The target is a GNAT family N-acetyltransferase from Alicyclobacillus. The site on it spans several strands and the neighbouring helices and loops, mixing charged, polar and hydrophobic side chains.

Target sequence: MSAPVRRYTLADGRLVEIRPARRTPAERRRLWELLQRESPESLYLRFFRCVRAPDERLIDSLLPLPSHASLTLVCLQDGRMVGIGSYQAVDAQTVELAALVADAEQGRGIGSLLLSELMQSAAANGYRRAVVHVLWDNRRSLRLLTKHQFRRQSSAADLWAGEAVLTAPLQTEARGCTRPSGRREPQRPLTGRYAG

The binder is a nanobody, numbered sequentially along its chain rather than by an antibody scheme.

Starting sequence: QVQLVESGGGLVQAGGSLRLSCAASGRTSDIYVMGWFRQAPGKEREFVAAIYWRTGSTYYADSVKGRFTISRDNAKNTVYLQMNSLKPEDTAVYYCAAKNFRWGLRNENAYDYWGQGTQVTVSS

Predicted complex (target, then binder):
């Protein structure tokens, strides 16, 4: 199933749109521009390697064909990509999540929105667990993941490697049969023509 | 950059076992994921298994889960694929692959380095 287009008002009043990534030249350019704006440190934390200039293989790897086994969402502000996140199935029950948010836009809830939407979509497609791999010292990502019910699945080998593996359940029944999470804003129409 | 050399393929009877090896050399500090893919005649290449190099976390295709085990030897920069309870449908050319970033475990286009492949044939 594909994820719907959703619009959010960030805490500072800015409007963003979260939608499935497209495989068009315009989307590839938006992704290229996002990667070009990222610091070398942020790229290293996302890819675990030095990325001097994004190339077509990197772009292609971040915009795979959609399927029930994968989904890529983009976050747009004023037509610019300010975040991209994906899930990809690693087995019949589990998806791996990854995301990148523009450096200038970090701390504004975009990562949380992308993560929530990806987890909801994976649950709707029948997956029961999510997994994320992060560096031990990536404090921002660790705080975000803890907030979304991720728990460390650490072993002595994980600690030795300087990486953390975190997992969370995907709760389709909780979303349909229990209290709403209360954290996701409902989709709202834009209030004026100046948003965009 | 990184060179990958597979070994261990061959002919085996159904129900038997084989162990594939893949030795990595060159800039191996750039490796974050190693994996195995396979391609049967007339079919698309498909994901078999992957291991995160640093954490040892492993992931498997549903068709091989419980029968195949991927493991690593960091000292030798080598990954292994232990294949048990082999079936004729496991017959394929098996490719070792490596990537220097963490995304796209099952996506062959995300893998930067490839071995030349080793044939596994399972007779009925």
């Amino acid at each position: 199933m594909s994820a719907p287009v959703r619009r959010y008002t960030l805490a500072d009043g800015r409007l963003v749109e979260i939608r499935p990534a497209r495989r068009t030249p315009a989307e590839r350019r938006r992704l290229w521009e996002l990667l070009q704006r990222e610091s070398p440190e942020s790229l290293y934390l996302r890819f675990f390697r030095c990325v001097r200039a994004p190339d077509e293989r990197l772009i292609d790897s971040l915009l795979p064909l959609p399927s029930h086994a994968s989904l890529t969402l983009v976050c747009l502000q004023d037509g610019r990509m300010v975040g991209i996140g994906s899930y990809q199935a690693v087995d019949a029950q589990t998806v791996e999540l990854a995301a990148l948010v523009a450096d200038a836009e970090q701390g504004r809830g975009i990562g949380s929105l992308l993560l929530s939407e990806l987890m909801q979509s994976a649950a709707a497609n029948g997956y029961r667990r999510a997994v994320v791999h992060v560096l031990w010292d990536n404090r921002r990502s660790l705080r975000l993941l803890t907030k979304h019910q991720f728990r460390r699945q650490s072993s002595a080998a994980d600690l030795w490697a300087g990486e953390a593996v975190l997992t969370a359940p995907l709760q389709t029944e909780a979303r349909g049969c229990t209290r709403p999470s209360g954290r996701r804003e409902p989709q709202r129409p834009l209030t004026g023509r100046y948003a965009g | 950059q990184v060179q990958l050399v597979e070994s261990g393929g061959g002919l085996v009877q159904a129900g038997g076992s084989l162990r594939l090896s893949c030795a990595a050399s060159g800039r191996t500090s750039d490796i974050y994921v190693m994996g195995w893919f396979r391609q049967a005649p007339g079919k698309e290449r498909e994901f078999v298994a992957a291991i995160y190099w640093r954490t040892g976390s492993t992931y498997y295709a549903d068709s091989v889960k419980g029968r195949f085990t991927i493991s690593r030897d960091n000292a030798k920069n080598t990954v292994y694929l232990q294949m048990n309870s082999l079936k004729p449908e496991d017959t394929a050319v098996y490719y070792c692959a490596a990537k220097n970033f963490r995304w796209g475990l099952r996506n062959e286009n995300a893998y930067d380095y490839w071995g030349q492949g080793t044939q596994v044939t399972v007779s009925s």

All structures and outcomes here are predictions from a structural model, plausible but untested by experiment. Each round is compared with the baseline, the best design so far. Substituted residues always belong to the nanobody, and the partners they touch belong to the target.

Round 1. What follows from changing threonine 55 to asparagine, phenylalanine 101 to tyrosine and tryptophan 103 to isoleucine? Thr55 in CDR2 rests against Glu163 and Val165. In CDR3, Phe101 touches Ser61, and Trp103 covers target strand residues 86–88 and 96–98.

Result: The substitutions are expected to enhance affinity, and all enter the baseline. Asn55 adds hydrogen bonds to His133 and Glu163, Tyr101 only grazes Ser61, and Ile103 covers less of the same patch. The new polar bonds may outweigh the lost packing, though no substitution is tested alone.

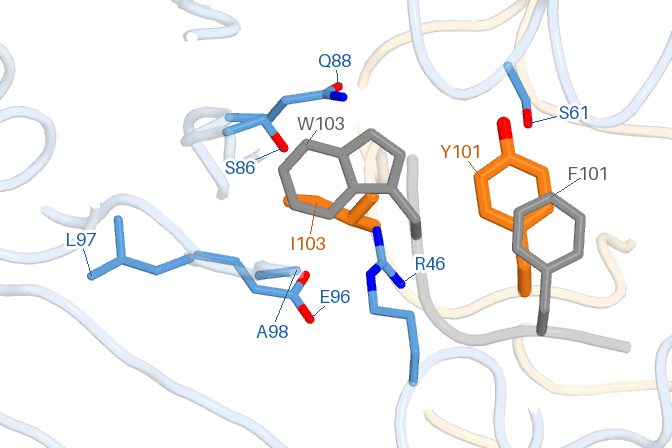
Tryptophan 103 to isoleucine and phenylalanine 101 to tyrosine, with old side chains gray, new ones orange, and target residues including Ser61, Gln88 and Glu96 blue. Each close-up shows one of several predicted models, with close polar atoms joined by dashes; the text counts only contacts that most of the models share.

Round 2. How does the design fare on changing isoleucine 31 to tyrosine, tyrosine 101 to valine and isoleucine 103 to proline? Ile31 in CDR1 has no lasting partner, Tyr101 grazes Ser61, and Ile103 lies against Ser86, Gln88, Glu96 and Leu97.

Result: The predicted effect is negative, so the baseline stays. Tyr31 finds no steady partner, Val101 meets Phe47, and Pro103 touches Arg46 instead of the strands. Leaving that strand patch is a likely cost.

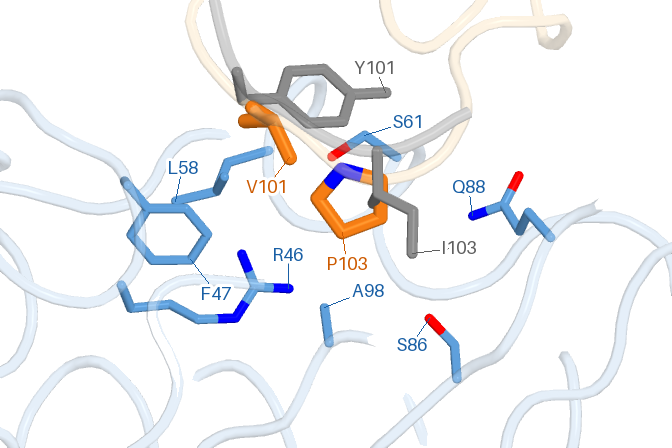
Isoleucine 103 to proline and tyrosine 101 to valine, with target Arg46, Phe47 and Gln88.

Round 3. What about tyrosine 101 to lysine with aspartate 112 to serine? Tyr101 brushes Ser61, while Asp112 in CDR3 forms a salt bridge with Arg57.

Result: This pair is predicted to diminish binding sharply, and the nanobody cannot be placed reliably. Removing an acid and adding a base may be unfavorable near the target's positive Arg57.

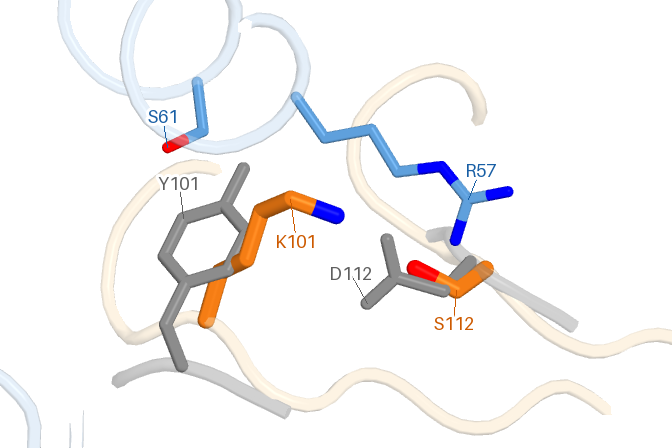
Tyrosine 101 to lysine and aspartate 112 to serine, with target Arg57 and Ser61.

Round 4. What comes of changing arginine 54 to lysine, tyrosine 59 to tryptophan and aspartate 112 to tyrosine? In CDR2, Arg54 pairs with Glu163 and hydrogen-bonds to the Ala161 backbone, while Tyr59 touches Val90 and bonds to His133. Asp112 pairs with Arg57.

Result: Affinity is expected to be greatly reduced. No dependable structure emerges, but lysine may not reproduce arginine's hydrogen bonding, and tyrosine lacks the charge to pair with Arg57.

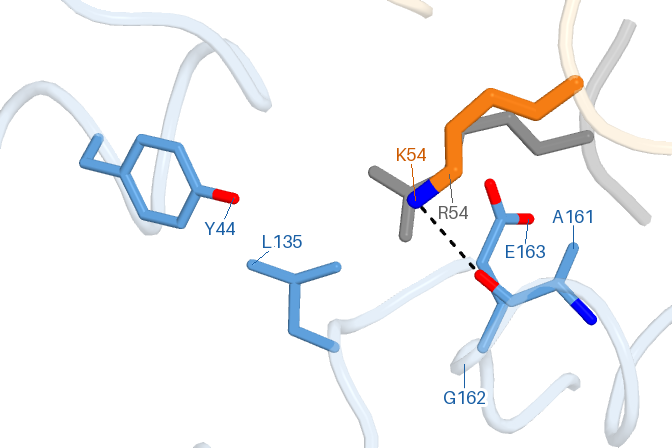
Arginine 54 to lysine, with target Ala161 and Glu163.

Round 5. What happens when asparagine 55, tyrosine 59 and tyrosine 101 each change to leucine? Asn55 hydrogen-bonds to His133 and Glu163, Tyr59 also bonds to His133, and Tyr101 skims Ser61.

Result: The predicted effect is strongly negative, with no trustworthy arrangement of the complex. Leucine side chains cannot form hydrogen bonds, so the polar network around the target's His133 probably suffers.

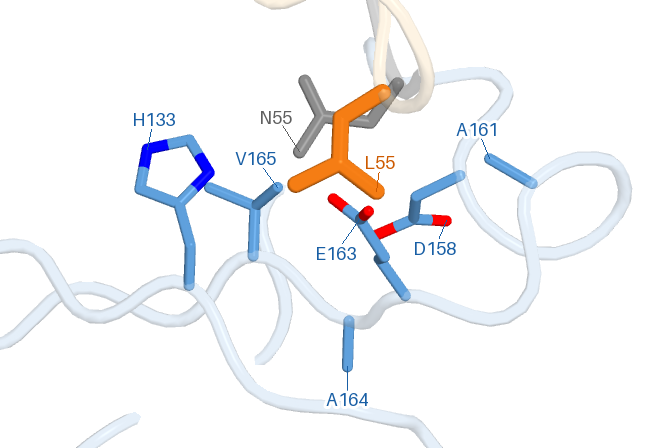
Asparagine 55 to leucine, overlaid on the baseline pose, with target His133, Glu163 and Val165.

Round 6. How does binding respond to serine 29 to valine, serine 57 to glycine and arginine 106 to glutamate? Ser29 in CDR1 has no steady partner, and Ser57 in CDR2 grazes His133 and Val165. Arg106 in CDR3 lies along Ala89 and Val90, bonding to the latter's backbone.

Result: Binding is predicted to diminish greatly, and the new contacts are uncertain. Glu106 might be repelled by the target's nearby Asp91, while glycine could loosen CDR2.

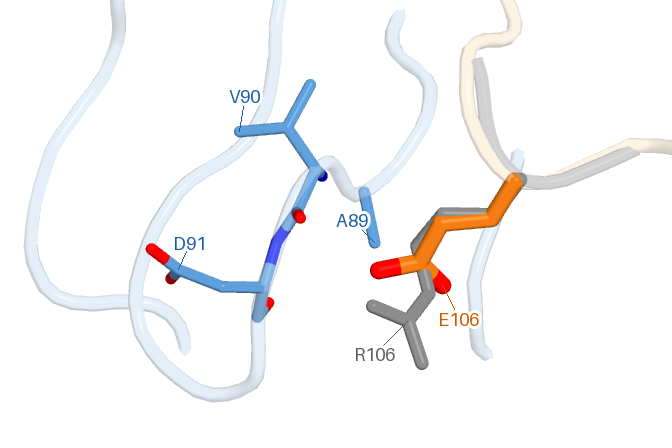
Arginine 106 to glutamate, overlaid on the baseline pose, with target Ala89, Val90 and Asp91.

Round 7. What is the effect of serine 57 to isoleucine, tyrosine 59 to asparagine and arginine 102 to lysine? Ser57 brushes His133, and Tyr59 contacts Val90 and His133. Arg102 in CDR3 touches Phe48 and bonds to the His133 backbone, close to the like charge of Arg46.

Result: The set is expected to reduce affinity severely and yields no reliable pose. All the old side chains border the target's His133, so reshaping them together may spoil the fit there.

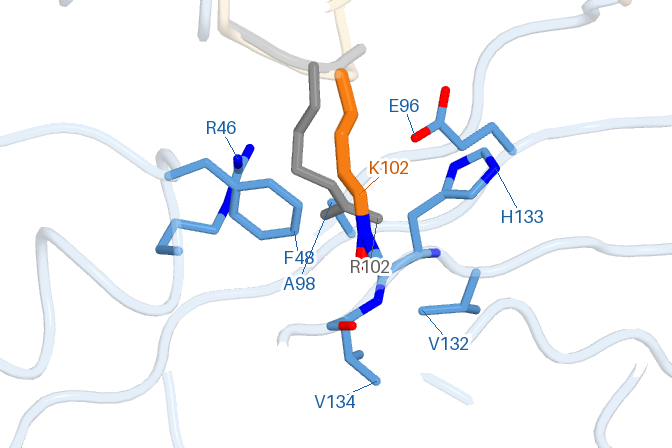
Arginine 102 to lysine, with target Arg46, Phe48 and His133.

Round 8. What about serine 57 to threonine with leucine 105 to serine? Ser57 lightly touches His133 and Val165, and Leu105 in CDR3 leans on Val90.

Result: The pair is predicted to boost binding greatly and joins the baseline. Thr57 settles against His133. Ser105 forms a main-chain hydrogen bond with the Ala89 backbone and also bonds to the Val90 backbone. Elsewhere, nanobody Tyr32 gains a bond to Glu96, and Arg102 leaves the target's Arg46. A smaller residue at 105 may let the loop approach the strand, though the threonine could also contribute.

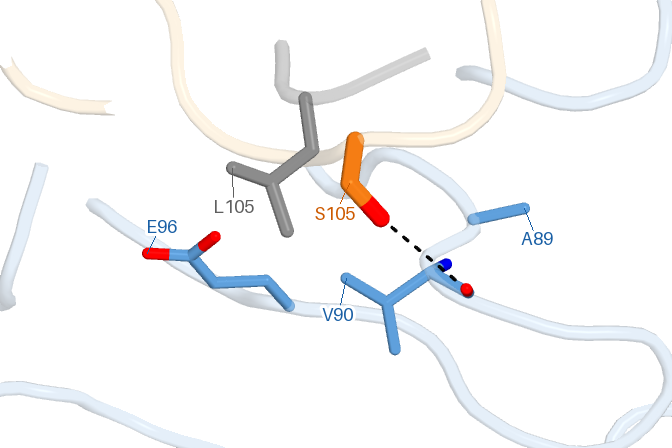
Leucine 105 to serine, with target Ala89, Val90 and Glu96.

Round 9. What follows from changing asparagine 109 to aspartate and alanine 110 to arginine? Both CDR3 residues skim Leu65, and Asn109 also brushes Pro66.

Result: The predicted effect is large and negative. Asp109 has no lasting contact, while Arg110 bonds to the Ser61 and Leu63 backbones. Nanobody Arg102 loses its bonds to Asp60 and Ser61, suggesting that the arginines compete for one stretch of backbone. The bond from Tyr32 to the target's Glu96 also disappears.

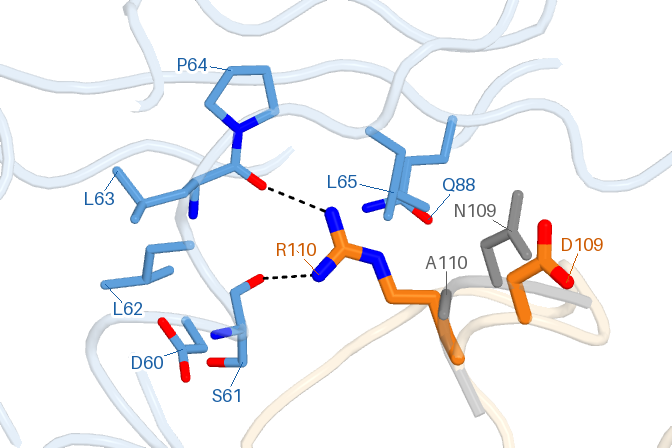
Alanine 110 to arginine and asparagine 109 to aspartate, with target Ser61, Leu63 and Leu65.

Round 10. How does asparagine 55 to threonine fare alongside alanine 110 to arginine? Asn55 bonds to His133 and Glu163, and Ala110 just reaches Leu65.

Result: A steep reduction in affinity is expected, and the complex cannot be modelled with confidence. Threonine lacks those bonds in the starting design, but Arg110 also features in the previous setback, so either could be responsible.

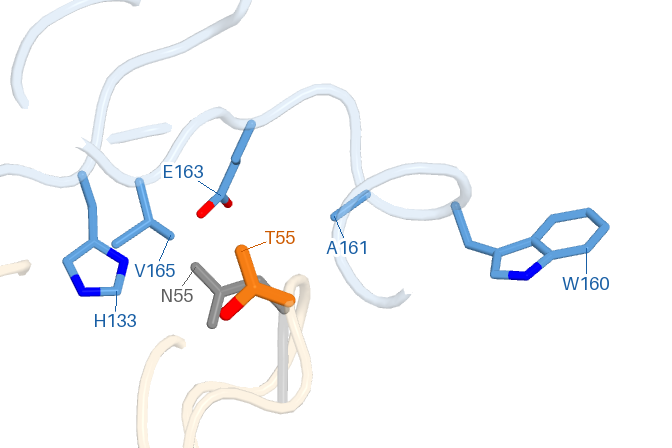
Asparagine 55 to threonine, with target His133, Glu163 and Val165.

Round 11. What comes of changing arginine 102 to glycine, arginine 106 to isoleucine and asparagine 107 to serine, all in CDR3? Arg102 now bonds to the Asp60, Ser61 and Leu63 backbones, near the positive Arg23. Arg106 runs along Ala89, Val90 and Asp91, and Asn107 bonds to Ser67.

Result: These substitutions are expected to enhance affinity and are carried forward. Gly102 makes only faint contact, and Ser107 has no steady partner. Ile106 keeps the main-chain bond to Ala89 and the packing on Ala89 and Val90, while nanobody Ser105 trades its Val90 bond for one to Gln88. Relief of charge repulsion may outweigh the lost bonds.

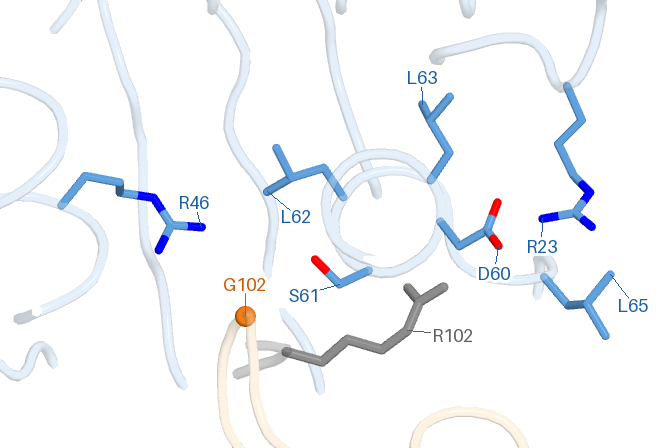
Arginine 102 to glycine, with target Arg23, Asp60 and Ser61.

Round 12. What is the effect of asparagine 55 to threonine, isoleucine 103 to leucine and glycine 104 to leucine? Asn55 bonds to His133 and Glu163. Ile103 sits on Tyr87, Gln88, Glu96 and Ala98, and the adjacent Gly104 backbone bonds to Glu96.

Result: The combination is predicted to diminish binding substantially. Leu103 covers more of the strands, and Leu104 reaches Val90 while keeping the Glu96 bond. However, Thr55 merely touches Glu163, and nanobody Tyr32 and Arg54 lose their bonds to Glu96 and Ala161. Extra packing apparently fails to replace the polar contacts.

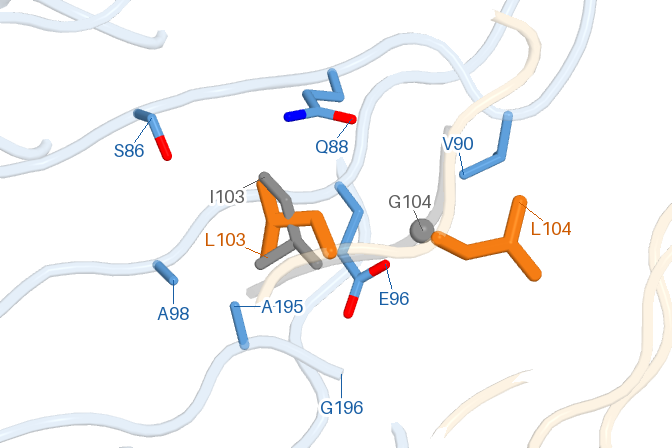
Isoleucine 103 to leucine and glycine 104 to leucine, with target Gln88, Val90 and Glu96.

Round 13. What happens on changing aspartate 30 to isoleucine, tyrosine 101 to asparagine and glycine 104 to aspartate? Asp30 in CDR1 forms a salt bridge with Arg49. Tyr101 now nestles among Arg49, Arg57, Leu58 and Ser61, and Gly104 bonds to Glu96.

Result: The predicted effect is heavily negative, leaving the pose unresolved. Plausible causes are the lost charge pair, the missing aromatic ring and an acid placed beside the target's Glu96.

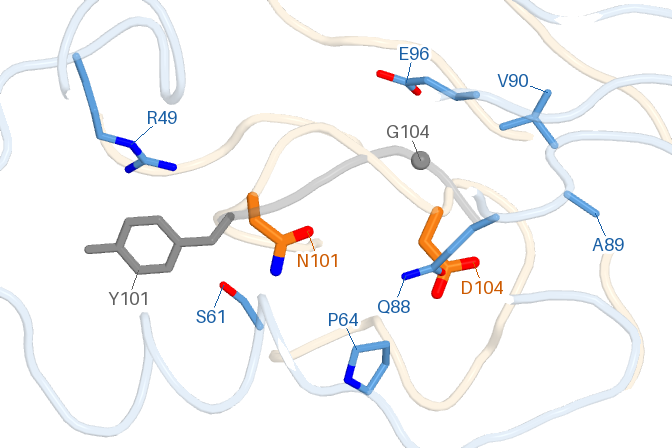
Tyrosine 101 to asparagine and glycine 104 to aspartate, overlaid on the baseline pose, with target Arg49, Ser61 and Glu96.

Round 14. How does binding respond to isoleucine 103 to tryptophan, glycine 104 to proline and serine 105 to valine? Ile103 occupies the strand patch, Gly104 bonds to Glu96, and Ser105 bonds to Gln88.

Result: The set is expected to reduce affinity greatly. Trp103 reaches toward Arg46, Phe47 and Leu62, Pro104 lies on the strands, and Val105 only grazes Gln88 and Glu96. Proline has no backbone NH and valine no hydroxyl, so the lost hydrogen bonds probably matter. Nanobody Asp30 also loses its salt bridge.

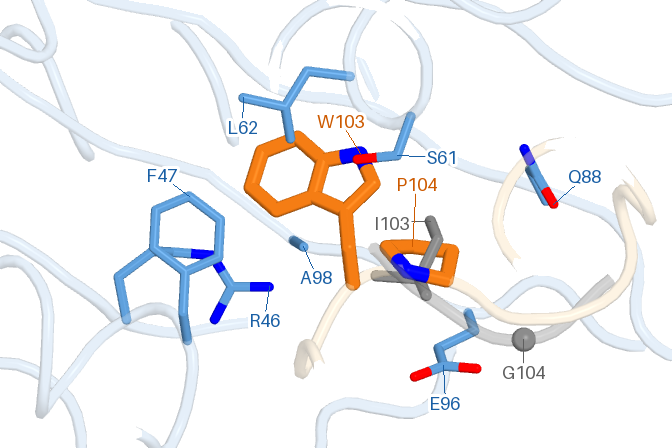
Isoleucine 103 to tryptophan and glycine 104 to proline, with target Phe47, Gln88 and Glu96.

Round 15. What about tyrosine 32 to aspartate, asparagine 55 to phenylalanine and threonine 57 to tyrosine? Tyr32 in CDR1 touches Phe48 and bonds to Glu96. Asn55 bonds to His133 and Glu163, and Thr57 rests on His133.

Result: Binding is predicted to diminish sharply, and the nanobody shifts position. Asp32 pairs with Arg49 in place of Asp30, Phe55 meets Phe48, Ala161 and Glu163, and Tyr57 covers His133 and Val165. The bulky rings may push CDR2 out of its hydrogen-bonded fit.

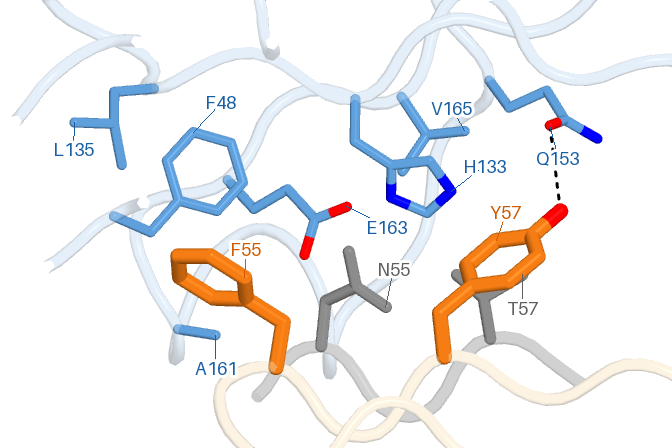
Asparagine 55 to phenylalanine and threonine 57 to tyrosine, with target Phe48, His133 and Glu163.

Round 16. What follows from changing tyrosine 59 to methionine, tyrosine 101 to phenylalanine and alanine 110 to aspartate? Tyr59 lies against Val90 and Asp91, Tyr101 contacts Arg49, Arg57, Leu58 and Ser61, and Ala110 brushes Gln88.

Result: A large negative effect is predicted. With no dependable model of the complex, the contacts do not reveal why.

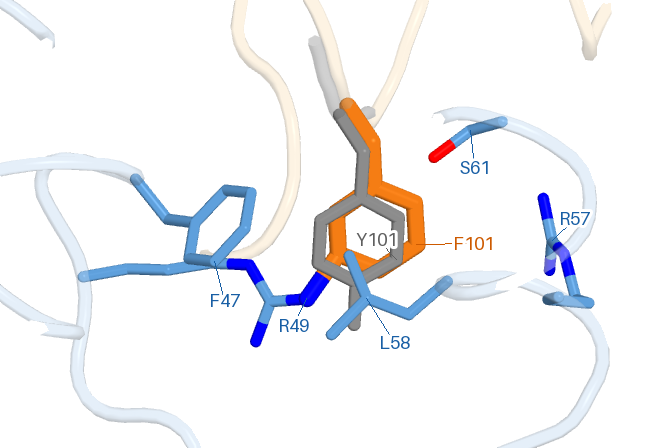
Tyrosine 101 to phenylalanine, with target Arg49, Arg57, Leu58 and Ser61.

Round 17. What comes of changing tyrosine 32 to histidine, glycine 104 to leucine and serine 105 to asparagine? Tyr32 touches Phe48, both Tyr32 and Gly104 bond to Glu96, and Ser105 bonds to Gln88.

Result: Affinity is expected to be much reduced. His32 still touches Phe48 and Asn105 still touches Gln88, but Leu104 makes only glancing contact. None retains its predecessor's hydrogen bond, which likely explains the decline.

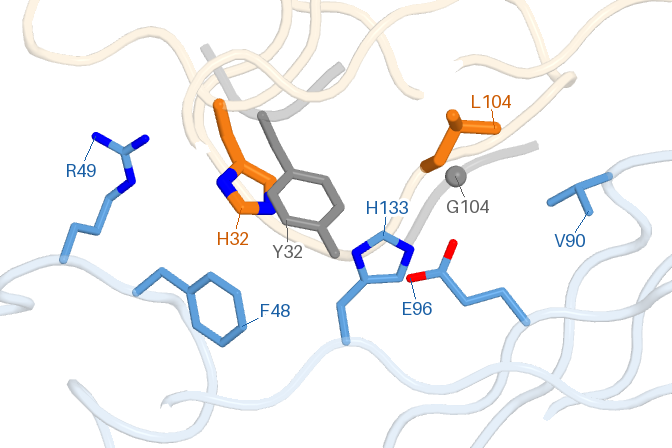
Glycine 104 to leucine and tyrosine 32 to histidine, with target Phe48, Val90 and Glu96.

The best design overall is the baseline set in round 11, carrying Asn55, Thr57, Tyr101, Gly102, Ile103, Ser105, Ile106 and Ser107. Together these substitutions are expected to enhance affinity greatly over the start, and the interface is modelled with confidence.

Final sequence: QVQLVESGGGLVQAGGSLRLSCAASGRTSDIYVMGWFRQAPGKEREFVAAIYWRNGTTYYADSVKGRFTISRDNAKNTVYLQMNSLKPEDTAVYYCAAKNYGIGSISENAYDYWGQGTQVTVSS

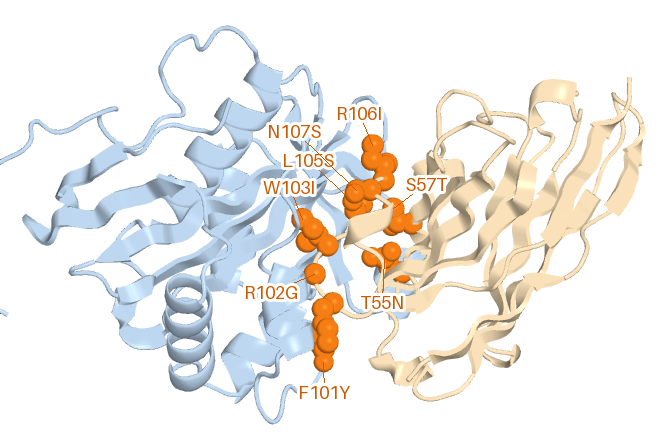
The whole final complex, with the target pale blue, the nanobody pale orange and the side chains that differ from the start as orange spheres.

The predictions favor a CDR3 that lies close along the target's strands. That means a branched hydrophobic isoleucine at 103, glycine at 104 with its backbone bonded to Glu96, a small hydroxyl side chain at 105 for Gln88, and isoleucine at 106 against Ala89 and Val90. Nanobody Tyr101 supplies an aromatic face by the target's Arg49 and Arg57, and Tyr113 also engages Arg57.

In the other loops, the predictions favor well-matched polar groups: an acid at 30 for Arg49, tyrosines at 32 and 52 for Glu96, arginine at 54 for Glu163, and asparagine at 55 bridging His133 and Glu163. Threonine at 57 and tyrosine at 59 add packing. Because substitutions come in groups, these individual preferences remain inferences. On that evidence, avoid bulky or rigid residues at 104, hydrophobic replacements at 55, arginine at 110, like charges facing each other, and extra packing gained at the cost of hydrogen bonds.